User: What is the target?

Reply: It is a DUF1722 domain-containing protein from Lactobacillaceae, possibly just one domain of it.

User: Where does this 93-residue minibinder sit on it?

Target: MTSIQWTPQKSQELDKILDSLGSVSPTRKTLVTTYQHIWGYFKKKCTDEELHQYLKLLDELQPDNDSLGPFLVQLTAKYQIDYLQKSRLIIELNEREGQSISKN

Starting binder: SFRRLRRRFTRLGTRFVRLLRRYAAENGPNGFTPAQQARLRRLRAEIRAVLAEQEALVDDPEALLADPDPVQALFDFELMQRVVEIIDELFQQ

Predicted starting complex, target first:
């Protein structure tokens, strides 16, 4: 067992990171990571056109400009991914889409 | 739940940093006693266990997408990994 390699700078860095837990607003990077997890369910099933659309909407994605969520809701229904259809994220995205677009 | 894991990670991490500073102040620059090192290692083990639980949940699409805020859960996982990386560096693995 070796001695502990401590500096005040390391303890300050730990404090900063611990203070950041749970208090960060969503960023583009975090949204991208989330949607990439969902996209994994479509990779083997999607058409080339759907792949190109995914990549385009991913490139345009911002926290305040999100057309990728609605597209993934569409694909979830098309490919009948039961487990995604029941997920809270897809349910909330579907409800948001229903309130703003498909009231008819 | 991810919220429970975040709270536990924060509590354990904050305790680790507090003890680390206390022991450093008591003992000078490199004088951690075997008992102090053992206590810090036990906290590291608990912190690593919480990271492992978080990892298992973010790698499970059902668990991740069932959470009200999966984006926060993934961001928290990245920060937890960074914390554990720094803590592990303290012990020179």
């Amino acid at each position: 067992m070796t001695s502990i390699q401590w500096t005040p700078q390391k303890s300050q860095e730990l404090d900063k990171i611990l203070d950041s837990l749970g208090s960060v607003s969503p960023t583009r990077k975090t949204l991208v990571t989330t949607y990439q997890h969902i996209w994994g369910y479509f990779k083997k099933k999607c058409t080339d056109e759907e792949l190109h659309q995914y990549l385009k909407l991913l490139d345009e994605l911002q926290p305040d400009n999100d057309s990728l969520g609605p597209f993934l809701v569409q694909l979830t229904a098309k490919y009948q991914i039961d487990y995604l259809q029941k997920s809270r994220l897809i349910i909330e995205l579907n409800e948001r889409e229903g309130q703003s677009i498909s009231k008819n | 739940s991810f919220r429970r894991l975040r709270r536990r990670f924060t509590r354990l991490g904050t305790r680790f940093v507090r003890l680390l500073r206390r022991y450093a102040a008591e003992n000078g620059p490199n004088g951690f006693t075997p008992a102090q090192q053992a206590r810090l290692r036990r906290l590291r083990a608990e912190i690593r266990a919480v990271l492992a639980e978080q990892e298992a949940l973010v790698d499970d699409p059902e668990a991740l997408l069932a959470d009200p805020d999966p984006v926060q859960a993934l961001f928290d996982f990245e920060l937890m990994q960074r914390v554990v990386e720094i803590i592990d560096e303290l012990f020179q693995q």

Reply: Binder helices 1 and 4 cover a hydrophobic strip on the target, running from Ile4 and Trp6 through Leu14, Ile17, Leu18 and Leu21. Helix 4 continues to target Thr33 and Thr34, while helix 3 meets target His37, Ile38 and Tyr83. All structures and binding effects here are computed, not measured, and may be mistaken.

User: What does L20W/P61S/L74V/F75H do to the binder?

Reply: It ranks better than the start and becomes the current lead. In helix 1, Leu20 touches only target Trp6, whereas Trp20 also reaches Lys10, Ser11 and Leu14 and hydrogen-bonds to the Gln5 backbone. Binder Ser61 and His75 add hydrogen bonds to target His37 and Thr30, and Val74 trades target Thr34 for Thr30. Broader burial and new polar pairings plausibly help, but no mutation can be credited alone.

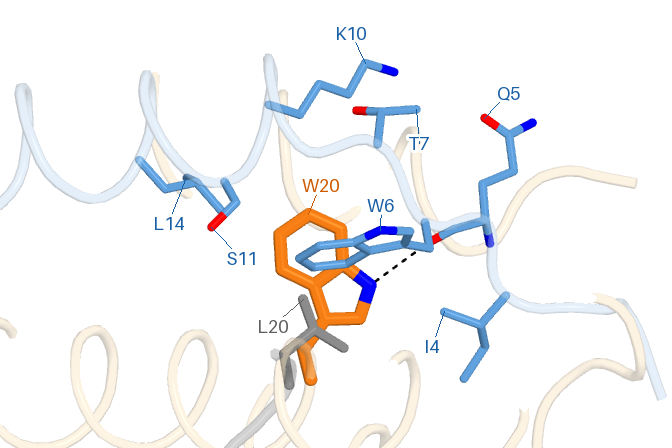
L20W beside target Gln5, Trp6, Lys10 and Leu14, with the old side chain gray, the new one orange and target residues blue. These views use one predicted model apiece and draw its polar contacts as dashes; the text follows the consensus of the predictions, so the two can differ.

User: And F32Y/E62I/L79I?

Reply: This variant scores below the current lead. Binder Tyr32 and Ile79 keep their predecessors' partners, while Ile62 retains the backbone hydrogen bond to target Tyr83 but no longer packs against it. Binder Trp20 and His75 lose their hydrogen bonds, so small changes in shape may be disturbing the fit elsewhere.

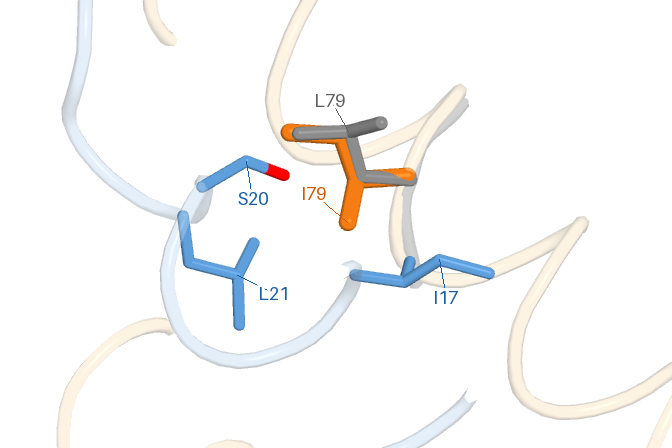
L79I with target Ile17, Ser20 and Leu21.

User: How about G13S/R21L/L65F/D76S?

Reply: It ranks far worse. In helix 3, Phe65 reaches more of the target than leucine does, including Tyr83 and Leu84, and binder Ser13 meets target Leu18. But binder Leu21 gives up arginine's salt bridge to target Asp15 and hydrogen bond to Ser11, while Ser76 bonds to the target backbone at Leu21 instead of Gly22. The extra packing apparently cannot offset what is lost.

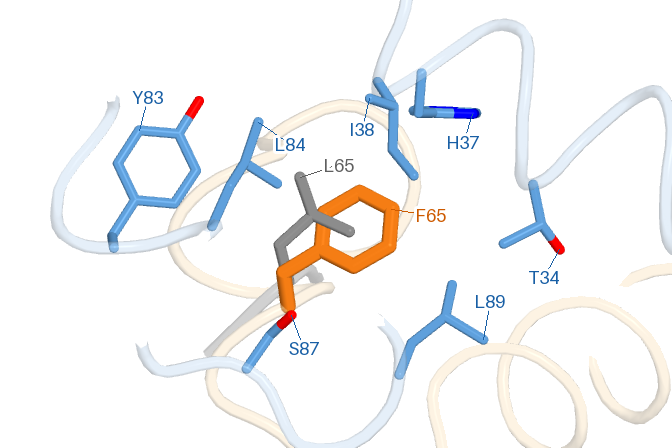
L65F among target His37, Ile38, Tyr83 and Leu84.

User: What happens with S61P/V71E/H75F?

Reply: The set is predicted to be very harmful. Restoring binder Pro61 and Phe75 removes the hydrogen bonds to target His37 and Thr30. In helix 4, Glu71 brings a charge to where valine rests against target Pro26, Leu31 and Thr34, which is probably costly on so nonpolar a patch.

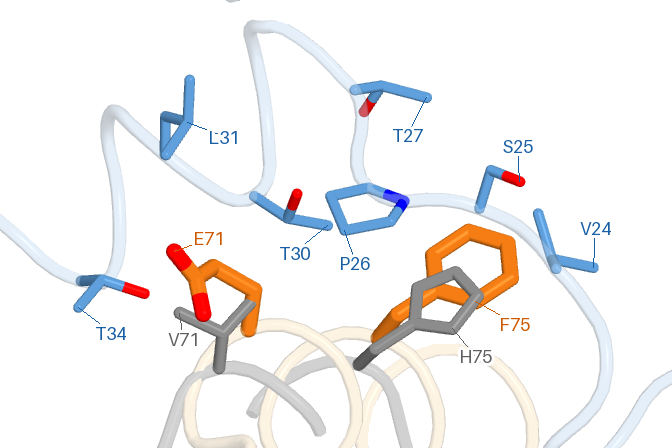
V71E and H75F near target Val24, Pro26, Thr30 and Leu31.

User: Where does G13F/Q37R/V74A land?

Reply: Far below the current lead. Binder Arg37 and Ala74 keep the same neighbors, and Phe13 fills space against target Leu14, Ile17 and Leu18. However, binder Arg6 and Phe9 lose contact with target Leu21 and Leu18, respectively. A ring in place of glycine may wedge helix 1 away.

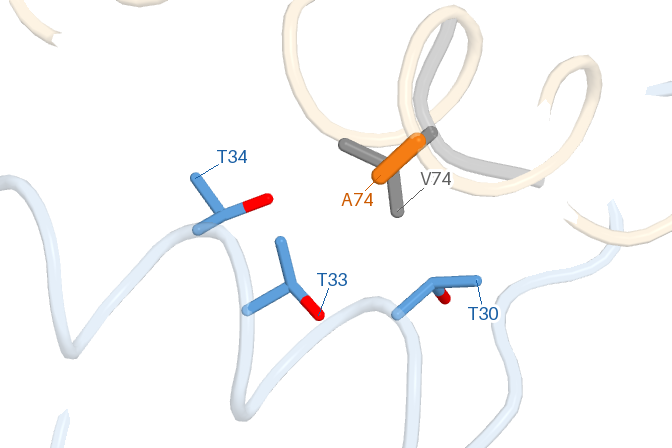
V74A beside target Thr30, Thr33 and Thr34.

User: And L40H/R82Y/F91W?

Reply: These are predicted to be harmless, with no real gain, so the current lead stays. In helix 4, Tyr82 replaces the salt bridge to target Glu13 with a hydrogen bond and still touches Ile17. Binder positions 40 and 91 both let go of target Ile4, suggesting some tolerance at this edge.

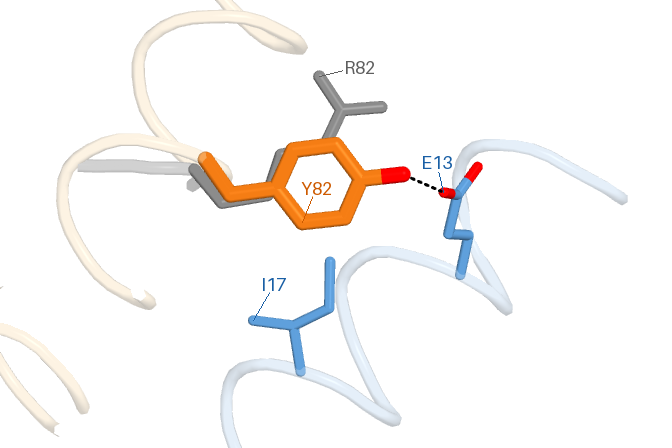
R82Y with target Glu13 and Ile17.

User: What about V58F/L64I/P70K/L90F?

Reply: That variant scores far below the current lead. Binder Phe58 loses valine's backbone hydrogen bond to target His37, Ile64 shifts from His37 to Ile38, and Lys70 makes little contact. Near the end of helix 4, Phe90 meets target Ile4 and Trp6 but lacks leucine's backbone pairing with Gln5. Binder Trp20 also loses its Gln5 bond, so the larger ring may crowd this corner.

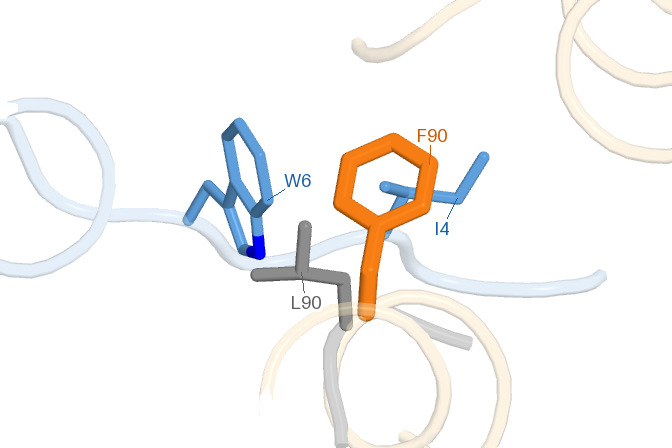
L90F near target Ile4 and Trp6, with the old binder laid onto the new pose.

User: How does W20V/P70N/F91S fare?

Reply: It ranks far worse. Of tryptophan's target partners, Val20 keeps only Trp6, and neighboring binder Arg21 loses its hydrogen bond to target Ser11. Binder Ser91 leaves target Ile4, and Asn70 finds no stable partner. Shrinking both aromatics probably leaves the target's N-terminal segment poorly supported.

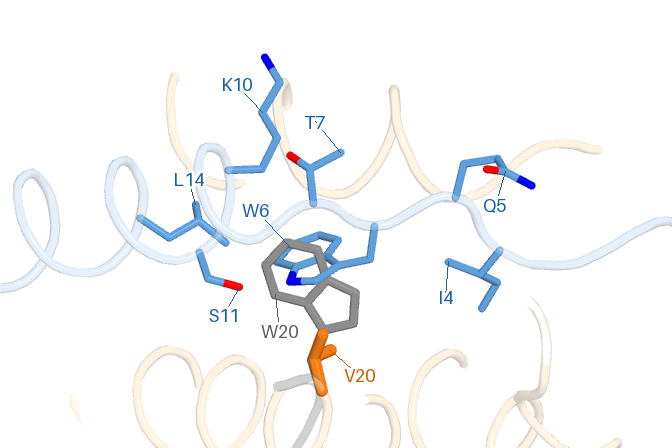
W20V facing target Gln5, Trp6, Lys10 and Leu14.

User: And A66F/E78Q/R82D?

Reply: The combination is predicted to be harmful. Binder Phe66 swaps a backbone hydrogen bond to target Tyr83 for packing against Tyr83, Lys86 and Ser87, while Gln78 preserves glutamate's contacts. Binder Asp82 loses the salt bridge to target Glu13. Since the variant with Tyr82 holds its rank without that bridge, placing an acid near Glu13 may be the bigger problem.

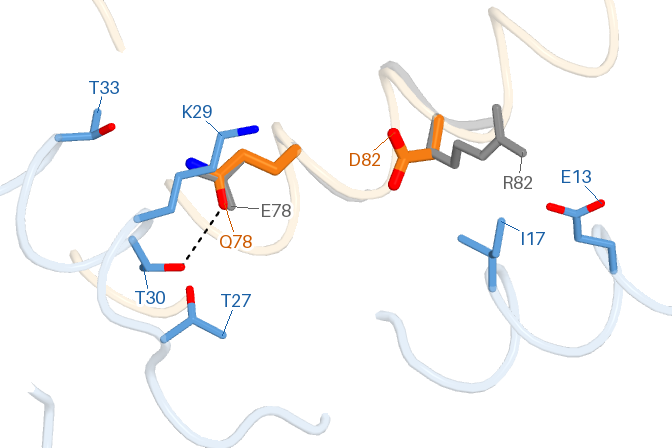
E78Q and R82D near target Glu13, Ile17, Lys29 and Thr30.

User: What comes of F9V/R21M/Q37E/V74I?

Reply: It scores far below the current lead. Binder Glu37 gains a hydrogen bond to target Ser3, and Ile74 adds contact with Thr34. But in helix 1, Val9 hardly reaches target Leu18 and Leu21, and Met21 cannot pair with Asp15 or Ser11. As with R21L, losing arginine's polar bonds is a likely contributor.

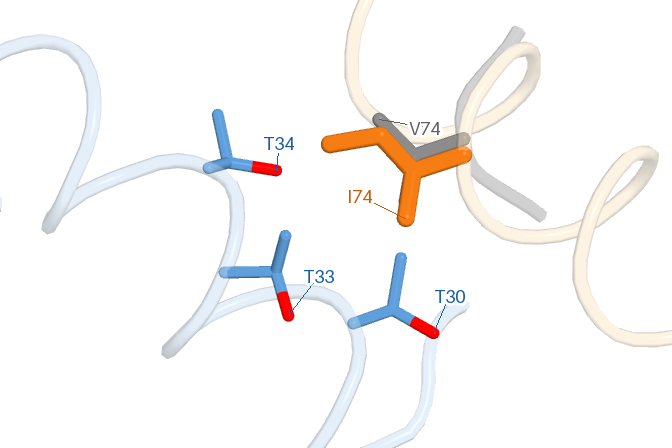
V74I against target Thr30, Thr33 and Thr34.

User: How about Q37V/S61P/V71E?

Reply: This ranks far worse. Binder Val37 moves from target Ile4 to Thr2, Pro61 drops the His37 hydrogen bond, and Glu71 touches only Leu31. S61P and V71E now share two large declines, one without H75F. That casts suspicion on the pair without separating them.

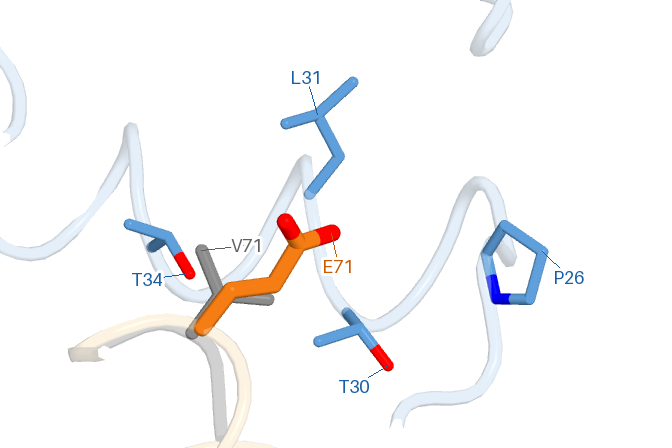
V71E near target Pro26, Thr30, Leu31 and Thr34.

User: What does T10V/P70L/D76L do?

Reply: It is predicted to be very harmful, and the binder cannot be placed reliably, so its new contacts are unknown. In the current lead, Thr10 and Pro70 only graze the target, while Asp76 hydrogen-bonds to the target Gly22 backbone. Leucine's side chain cannot make that bond, and replacing proline might loosen the loop before helix 4.

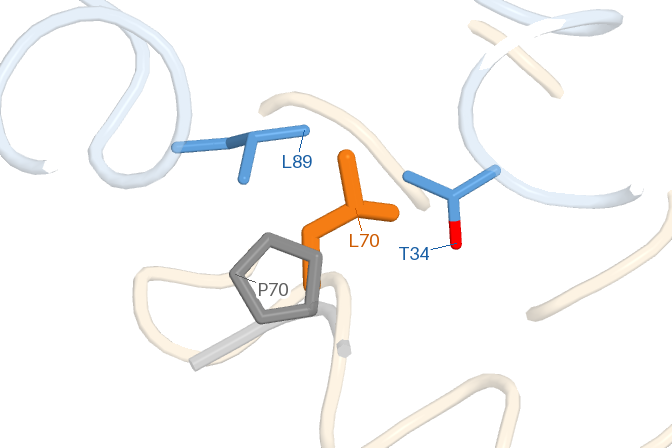
P70L with target Thr34 and Leu89.

User: And P68R/Q72E/I86V?

Reply: It scores above the current lead and takes its place. Binder Arg68, in a loop, is as peripheral as proline. In helix 4, Glu72 adds target Val24 to its Gly22 contact, while the smaller Val86 keeps Lys10 and Leu14 but leaves Glu13. Binder His75 loses its bond to target Thr30, so the contacts do not clearly explain the gain.

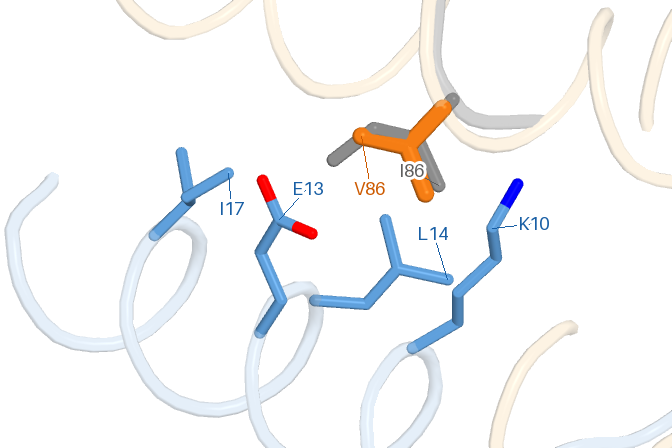
I86V beside target Lys10, Glu13 and Leu14.

User: What about L64H/E78W/F91Y?

Reply: It ranks far worse, with no trustworthy binding arrangement to inspect. In the current lead, Leu64 touches target His37, Phe91 touches Ile4, and Glu78 hydrogen-bonds to both the backbone and side chain of Thr30. A bulky tryptophan may disrupt that pairing, though the cause is uncertain.

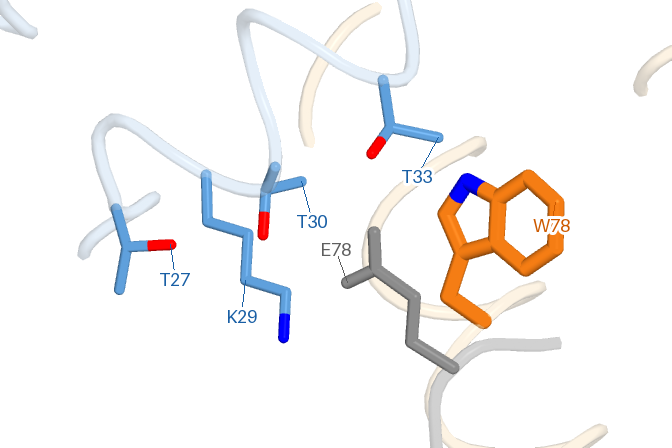
E78W near target Lys29, Thr30 and Thr33.

User: How does W20G/R68P/E72D/E78Q compare?

Reply: It scores below the current lead. Binder Gly20 loses tryptophan's packing and its bond to target Gln5, although binder Phe16 now reaches Trp6 and Leu14, perhaps compensating in part. The shorter Asp72 falls away from target Gly22 and Val24. Binder Pro68 touches target Arg88, and Gln78 still bonds to Thr30.

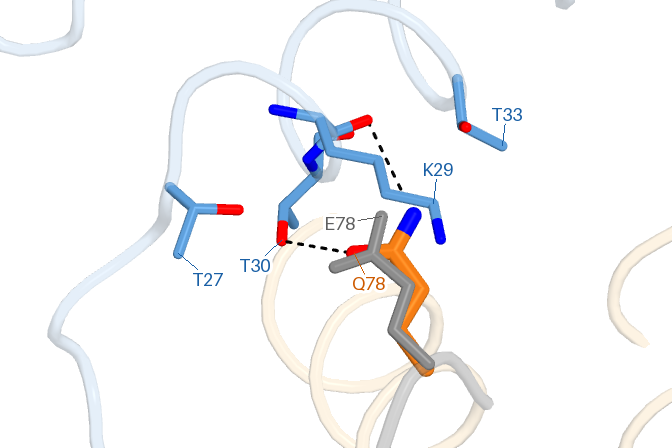
E78Q near target Thr27, Lys29 and Thr30.

User: And E46Q/V71L/Q92A?

Reply: It ranks about level, and the current lead is kept. Binder positions 46 and 92 have no lasting target contact before or after. Binder Leu71 keeps target Leu31 and Thr34 and trades Pro26 for Thr30, consistent with this patch accepting another aliphatic side chain.

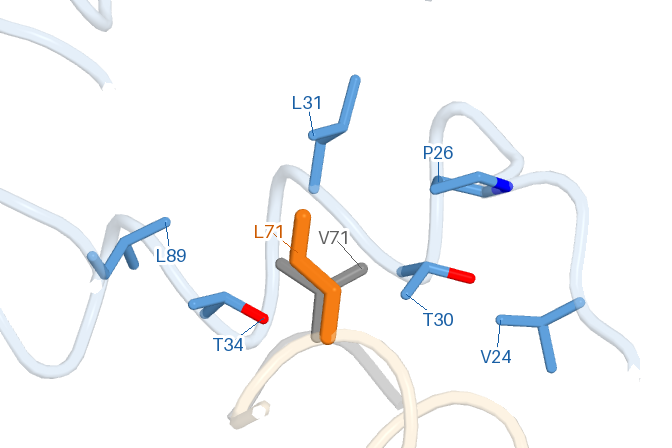
V71L among target Pro26, Thr30, Leu31 and Thr34.

User: Which design is best overall?

Reply: The one combining L20W/P61S/L74V/F75H with P68R/Q72E/I86V. It ranks far better than the start, and its interface is predicted with confidence.

Final binder: SFRRLRRRFTRLGTRFVRLWRRYAAENGPNGFTPAQQARLRRLRAEIRAVLAEQEALVDDSEALLADRDPVEAVHDFELMQRVVEVIDELFQQ

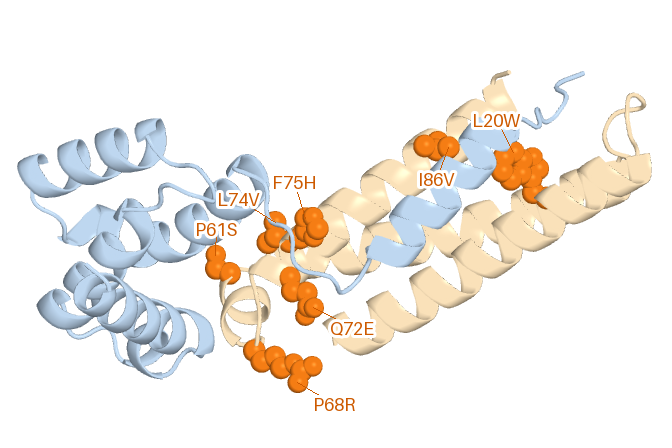
The final complex, with the target pale blue, the binder pale orange and side chains that differ from the start as orange spheres.

User: So what does this target want from a binder?

Reply: The predictions favor nonpolar cover for the target's hydrophobic strip, supplied by binder Phe9, Val17, Leu79, Met80, Val83 and Ile87. They also favor a large aromatic, binder Trp20, against target Trp6, and an aliphatic residue at binder position 71 against target Leu31 and Thr34.

Around that core, the preferred designs keep polar binder-to-target pairings: Arg21 with Asp15 and Ser11, Ser61 with His37, Asp76 with the Gly22 backbone, Glu78 with Thr30, and Leu90 with Gln5, backbone to backbone.

Because mutations come in groups, the cautions are inferences. The predictions argue against shrinking binder positions 9 or 20, making 21 or 76 hydrophobic, placing acids at 71 or 82, and adding bulky rings at 13, 78 or 90. Extra contacts often fail to help when existing ones are lost along the way.